Recognition of MmlI by a helical minibinder

A protein surface rich in charged side chains is a difficult one to recognize, because water already serves those groups well. A binder that covers them must supply polar partners in return, while finding nonpolar contact on methionines, methyl groups and the stems of long side chains. Such a site, made of helices and a neighbouring loop, was studied on the 4-methylmuconolactone methylisomerase MmlI from Cupriavidus.

Target sequence: MIRMLYLLVKPEGMSDDTFRAECLRHDEMSRGVPGLHKYEVRLVAEQPTDTHVPFFDIGHVDAIGECWFENEAAYESYLASDIRKEWFEHGKTFIGQLKPFRTAPVSGDDNVAG

Starting sequence of the 77-residue binder: SVLRFGGNFYYLVYRGAIKIAEERGLEEATYDSILQAVRATYDEMKAEYPELETEEEMRRAVREGVRRAEERLRAAQ

Structure prediction before any mutation:
């Protein structure tokens, strides 16, 4: 599967409760998005700084989102979807900053299947 | 494409509510109060109108959504 990971930062002045409520709404809306196999969003409970290797400061993050796609064709259908564009419009109400990553598995043989 | 109560409707009502709060001097309006009003309006209108079939229906729904969100904001003042 193709997996996209997102770091989310809420807008300045938004409460944690409002951000949580909009994350839940975003998750609910995701079920109708073509090509999207799964969506998950998790709130960042803590950002530890005491690490056994050198600390890498990425700044404050409020949530981590993840999108799952069966294969490249599903991902392309998703990118072209008007429903996905509407889902992103909801994102504009509660996401102040976004950083996307397209990930790959450490084991190199599973994402080719789909 | 199918017009429906989705993220675009939500965003357009949110933007409309922000604009009204600014123009009408709703001093207590915040991200929190505006989005609380928009969430409630979305849930209410989605239950009343399961589908939107035309651009005109969407525009009318957005205008009504903004009107209801303003009422909620004023009631919370």
């Amino acid at each position: 599967m193709i997996r996209m990971l997102y770091l989310l930062v809420k807008p300045e002045g938004m409460s944690d409760d409002t951000f949580r409520a909009e994350c839940l709404r975003h998750d609910e809306m995701s079920r109708g998005v073509p090509g999207l196999h799964k969506y998950e969003v998790r709130l960042v409970a803590e950002q530890p700084t005491d690490t056994h290797v050198p600390f890498f400061d990425i700044g404050h993050v409020d949530a981590i989102g993840e999108c799952w796609f069966e294969n490249e064709a599903a991902y392309e259908s998703y990118l072209a979807s008007d429903i996905r564009k509407e889902w992103f419009e909801h994102g504009k109400t509660f996401i102040g900053q976004l950083k996307p990553f397209r990930t790959a598995p450490v084991s190199g043989d599973d994402n080719v299947a789909g | 494409s199918v017009l429906r109560f989705g993220g675009n409707f939500y965003y357009l009502v949110y933007r409309g509510a922000i604009k009204i709060a600014e123009e009408r001097g709703l001093e207590e309006a915040t991200y929190d109060s505006i989005l609380q009003a928009v969430r409630a309006t979305y849930d209410e209108m989605k239950a009343e109108y399961p589908e939107l079939e035309t651009e005109e229906e969407m525009r009318r729904a957005v205008r009504e959504g903004v009107r209801r969100a303003e009422e909620r904001l004023r009631a919370a003042q």

All structures and binding outcomes here were computed, and none was measured in an assay.

The binder's first helix presented Tyr10, Tyr11 and Tyr14 to the target, while its second reached from the target's loop around Ser15 to Glu22, Arg25 and Met29. Each variant was compared with the reference, meaning the best design up to that point, initially the starting one.

With the replacement Arg39Lys, predicted affinity for the target fell sharply. Arg39, on the binder's second helix, had lain against the target's Ala21 and Glu22 and formed a salt bridge with the latter. The lysine variant could not be placed with confidence. Since the charge was conserved, arginine's reach or its flat guanidinium group, which can donate several hydrogen bonds, probably mattered too.

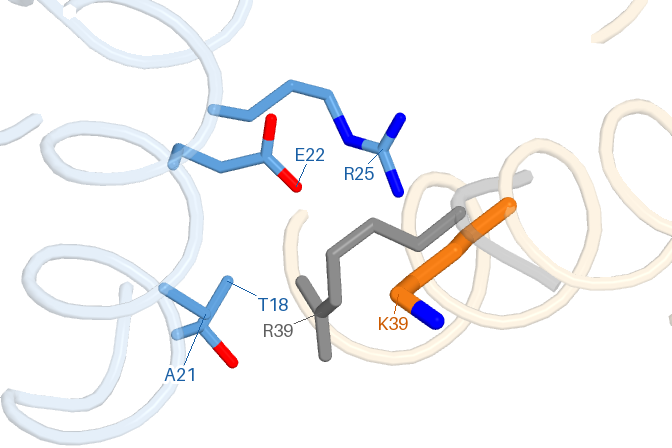
Arg39Lys beside target Thr18, Ala21, Glu22 and Arg25, with the old side chain in gray, the new one in orange and target residues in blue. Each close-up shows one of several predicted models, with close polar atoms joined by dashes; the discussion ignores those that don't recur across predictions.

After Leu35Glu, the binder was expected to bind far more loosely. Leu35, a turn earlier on that helix, had rested on the target's Thr18 and Glu22. No dependable complex emerged with glutamate, plausibly because it exchanged nonpolar contact for a carboxylate next to another carboxylate.

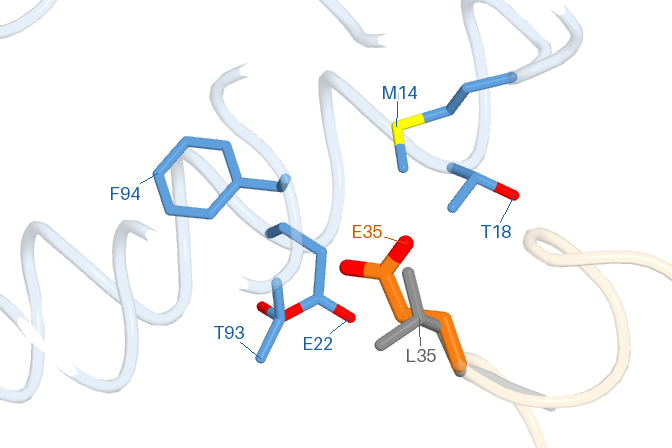
Leu35Glu overlaid on the reference pose, near target Met14, Thr18, Glu22 and Thr93.

For Arg39Gln, the computed binding outlook was strongly negative. Glutamine can form hydrogen bonds, but it is shorter than arginine and uncharged, so it could not reproduce the salt bridge to the target's Glu22. The variant's position remained uncertain.

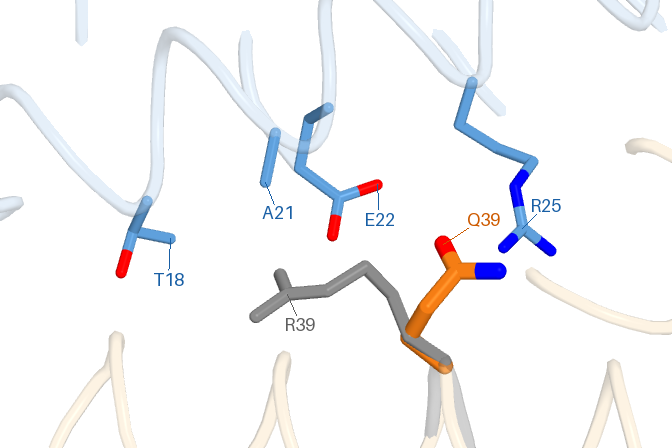
Arg39Gln overlaid on the reference pose, near target Thr18, Ala21, Glu22 and Arg25.

Modelled binding after Asp43Glu deteriorated greatly. Asp43, further along the binder's second helix, had formed a salt bridge with the target's Arg25. Glutamate kept the charge and added only a methylene group, yet no reliable arrangement was found. The pairing may have depended on exact length, although the contacts alone did not explain so large a loss.

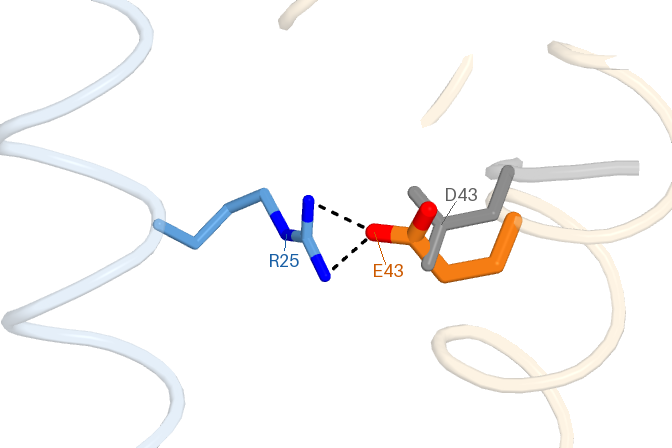
Asp43Glu beside target Arg25.

In the Arg39Tyr variant, predicted recognition of the target was much poorer. Tyrosine offered a flat surface, as arginine had, but a rigid, neutral ring was presumably no substitute for a cation reaching the target's Glu22. The binding geometry was left unresolved.

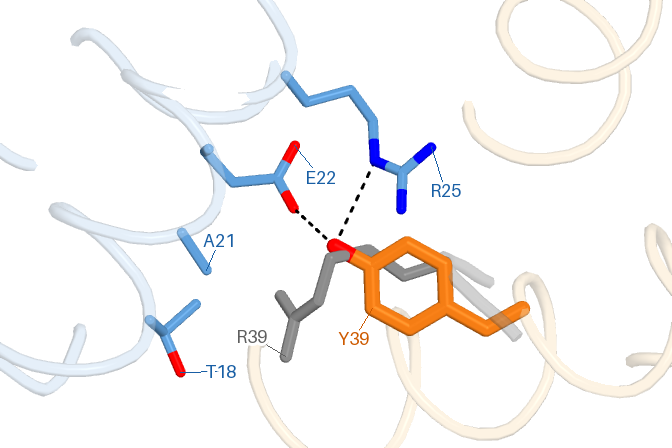
Arg39Tyr among target Thr18, Ala21, Glu22 and Arg25.

In the Leu35Lys variant, the modelled interaction was severely weakened. Lysine might in principle have paired with the target's Glu22, on which leucine had rested, but no convincing complex resulted. With both signs of charge disfavored, this position appeared to need leucine's branched, nonpolar surface.

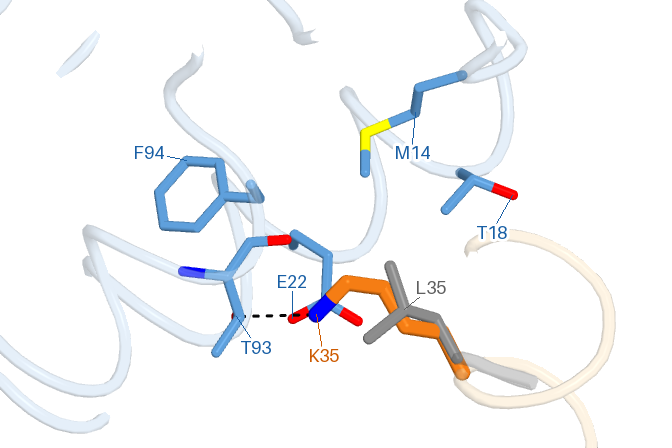
Leu35Lys near target Met14, Thr18, Glu22 and Thr93.

With Gly7Tyr, affinity was predicted to drop steeply. Gly7, in the binder's first helix, had only grazed the target's Met29, Glu86, Glu89 and His90. Such light contact can mean either an empty pocket or a close approach of the backbone. The tyrosine variant found no secure placement, which suggested too little room for a ring.

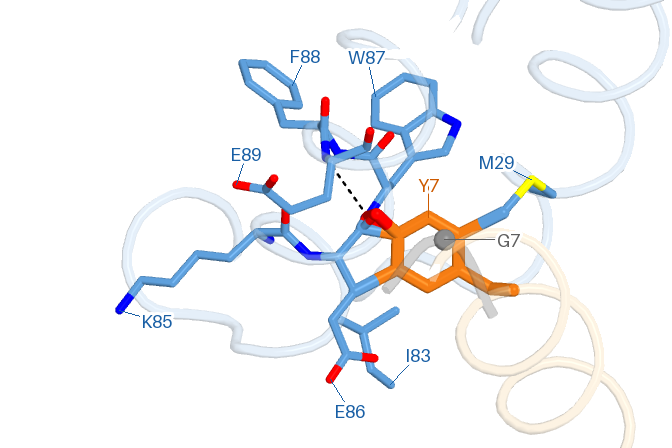
Gly7Tyr near target Met29, Ile83, Glu86, Trp87 and Glu89.

After Gly7Lys, the binder likely bound much less tightly. Lysine was more flexible than tyrosine and complementary in charge to the target's nearby Glu86 and Glu89, yet the model again settled on no clear orientation. Crowding offered an explanation common to both replacements.

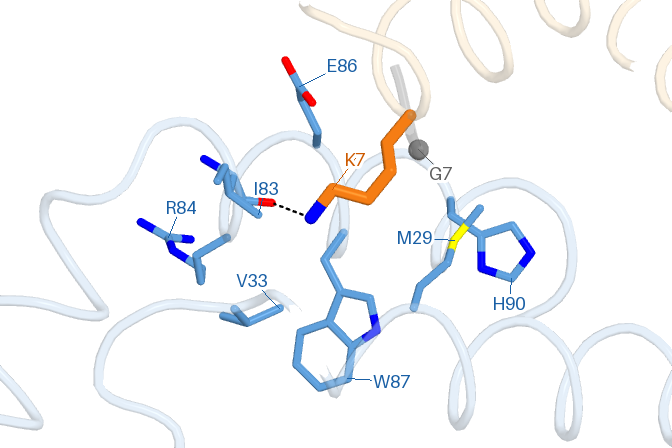
Gly7Lys near target Met29, Val33, Glu86, Trp87 and His90.

The predicted outlook for Asp32Tyr was decidedly unfavorable. Asp32, early in the binder's second helix, had sat against the target's Ser15 and hydrogen-bonded to its side chain, its backbone and Thr18. A bulky phenol was unlikely to satisfy donors gathered around a compact carboxylate, and the variant gave no trustworthy complex.

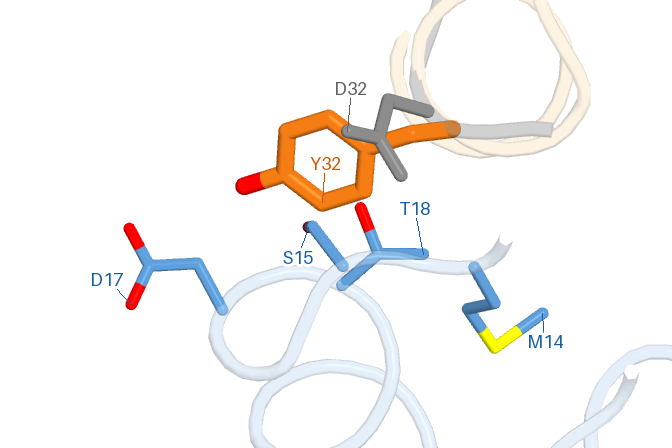
Asp32Tyr overlaid on the reference pose, near target Met14, Ser15, Asp17 and Thr18.

Computed binding after Tyr11Asp declined drastically. The ring of Tyr11, on the binder's first helix, had covered parts of the target's Glu89, Lys92 and Thr93. Aspartate removed that broad surface and brought negative charge toward Glu89, either of which could explain why no definite binding mode remained.

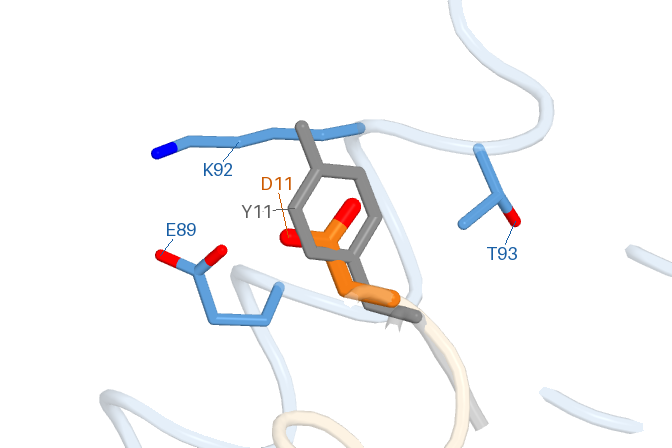
Tyr11Asp beside target Glu89, Lys92 and Thr93.

In the Tyr31Leu variant, predicted recognition was better. Tyr31, on the binder's second helix, had leaned on Pro11 and Met14 in the target's loop, whereas leucine merely brushed the stretch from Pro11 to Met14. The gain therefore did not come from added packing. Perhaps the smaller residue let the helix seat more easily. This variant became the reference, and subsequent variants carried Leu31.

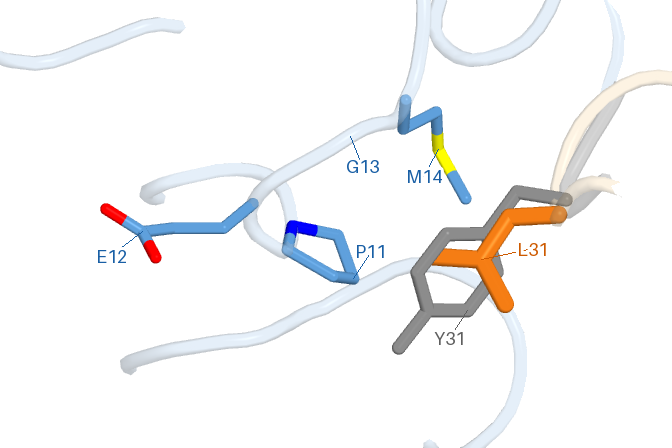
Tyr31Leu beside target Pro11, Glu12, Gly13 and Met14.

In the Arg4Ser variant, the computed interaction was weakened. In the new reference, Arg4, in the binder's N-terminal loop, lay on the target's Ile83 and formed a salt bridge with Glu86. Serine kept only a faint contact with Glu86. The loss of both reach and charge probably accounted for the decline.

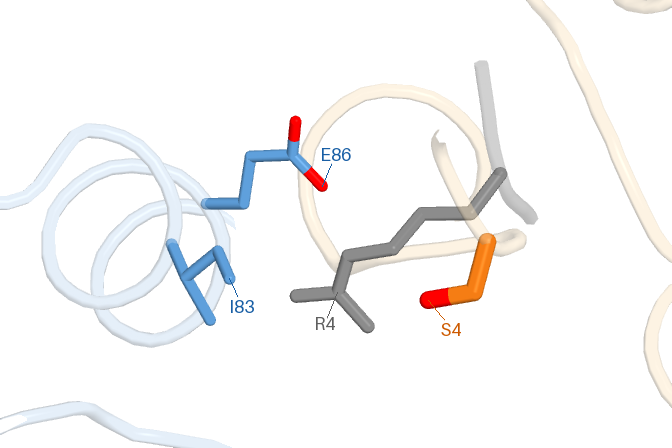
Arg4Ser beside target Ile83 and Glu86.

With Tyr10Lys, expected affinity decreased greatly. The binder's Tyr10 had hydrogen-bonded to the target's Glu22 while packing against Glu22, Arg25, Met29, His90 and Thr93, thereby spanning two helical segments. Lysine could offer a charge to Glu22 but presumably could not fill the ring's place, and the complex became ill-defined.

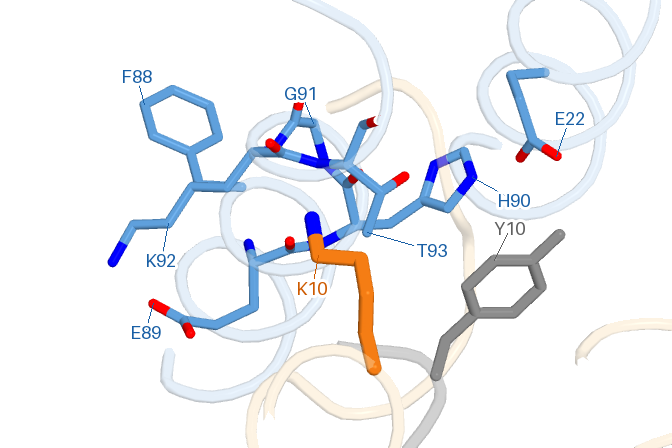
Tyr10Lys overlaid on the reference pose, near target Glu22, Glu89, His90 and Thr93.

After Tyr14Leu, the binder was predicted to hold the target far more loosely. Tyr14, a turn beyond Tyr10, had packed only on the target's Thr93, yet leucine left the docking in doubt. That modest contact did not explain the size of the effect, though the ring may also have supported neighbouring binder side chains.

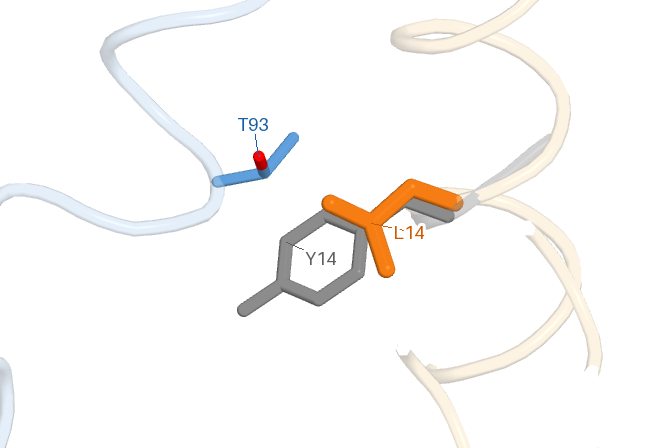
Tyr14Leu overlaid on the reference pose, beside target Thr93.

When Arg39Tyr was made in the Leu31 reference, its computed binding outlook was again very poor. Arginine still formed its salt bridge with the target's Glu22 in this background, and the neutral ring again yielded no credible placement.

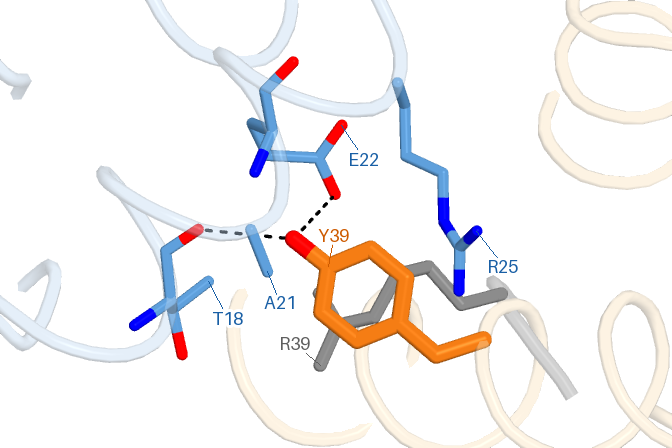
Arg39Tyr in the Leu31 background, among target Thr18, Ala21, Glu22 and Arg25.

Predicted binding after Gly7Met worsened substantially. Methionine, flexible and uncharged, might have suited the target's nearby Met29, but the variant could not be reliably positioned. Aromatic, cationic and nonpolar side chains had all fared alike, strengthening the inference that glycine allowed a close approach.

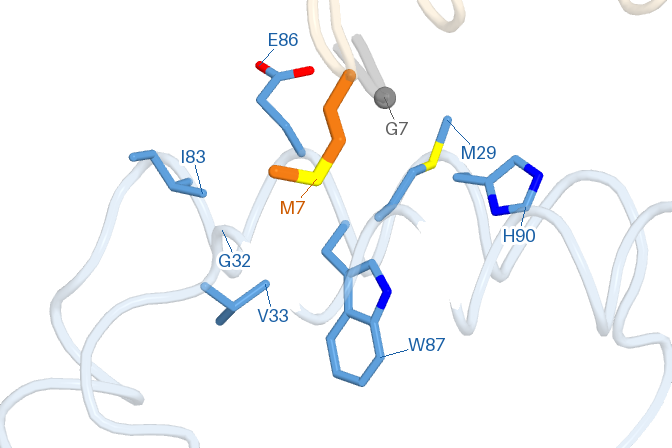
Gly7Met near target Met29, Val33, Glu86, Trp87 and His90.

In the Arg39Gln variant of the Leu31 reference, modelled recognition was far poorer. As before, an amide apparently could not stand in for the guanidinium paired with the target's Glu22, and no well-defined complex was obtained.

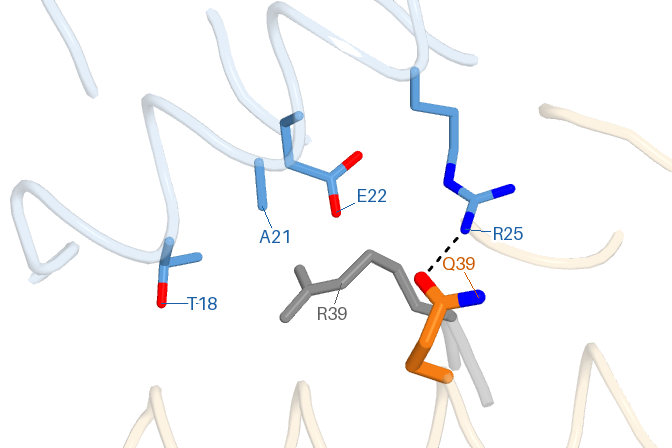
Arg39Gln in the Leu31 background, among target Thr18, Ala21, Glu22 and Arg25.

In the Gln36Asn variant, the predicted interaction was strengthened. Gln36, on the binder's second helix, had made no persistent contact, and the shorter asparagine just reached the target's Thr18. Elsewhere, the binder's Tyr11 ceased packing on Thr93, and its Arg39 ceased packing on Glu22 while keeping the salt bridge. These shifts gave no clear reason for the gain. The replacement was retained.

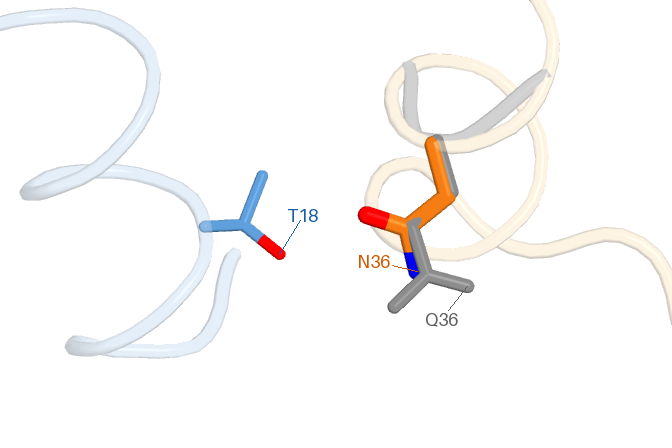
Gln36Asn beside target Thr18.

The best design overall thus combined Tyr31Leu and Gln36Asn. It had a confidently modelled interface and was predicted to bind far better than the starting design.

Final sequence: SVLRFGGNFYYLVYRGAIKIAEERGLEEATLDSILNAVRATYDEMKAEYPELETEEEMRRAVREGVRRAEERLRAAQ

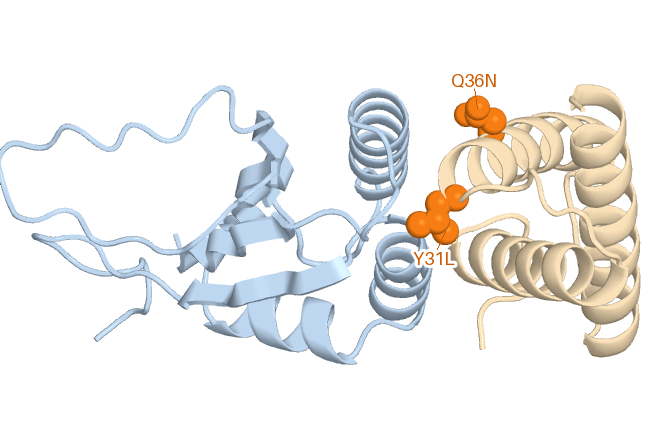
The whole final complex, with the target in pale blue, the binder in pale orange and the side chains that differ from the start as orange spheres.

For the target's polar groups, the predictions favored partners matched in shape as well as charge: binder Arg39 for Glu22, Asp43 for Arg25, Asp32 for Ser15 and Thr18, and Arg4 for Glu86. Even the conservative exchanges to lysine at 39 and glutamate at 43 were best avoided.

For packing, they favored tyrosines at binder positions 10, 11 and 14, against the surface running from the target's Glu22 and Met29 to Glu89 through Thr93, and leucine rather than a charged residue at 35, over Thr18, Glu22 and Thr93. Binder Tyr42 also lay on Arg25 and Met29 but was never varied. Position 7 was best left as glycine, free of bulk, and in the final model its backbone hydrogen-bonded to the target's Glu86. At the margin near the target's loop and Thr18, the predictions preferred the smaller leucine at 31 and asparagine at 36, with the central contacts left in place.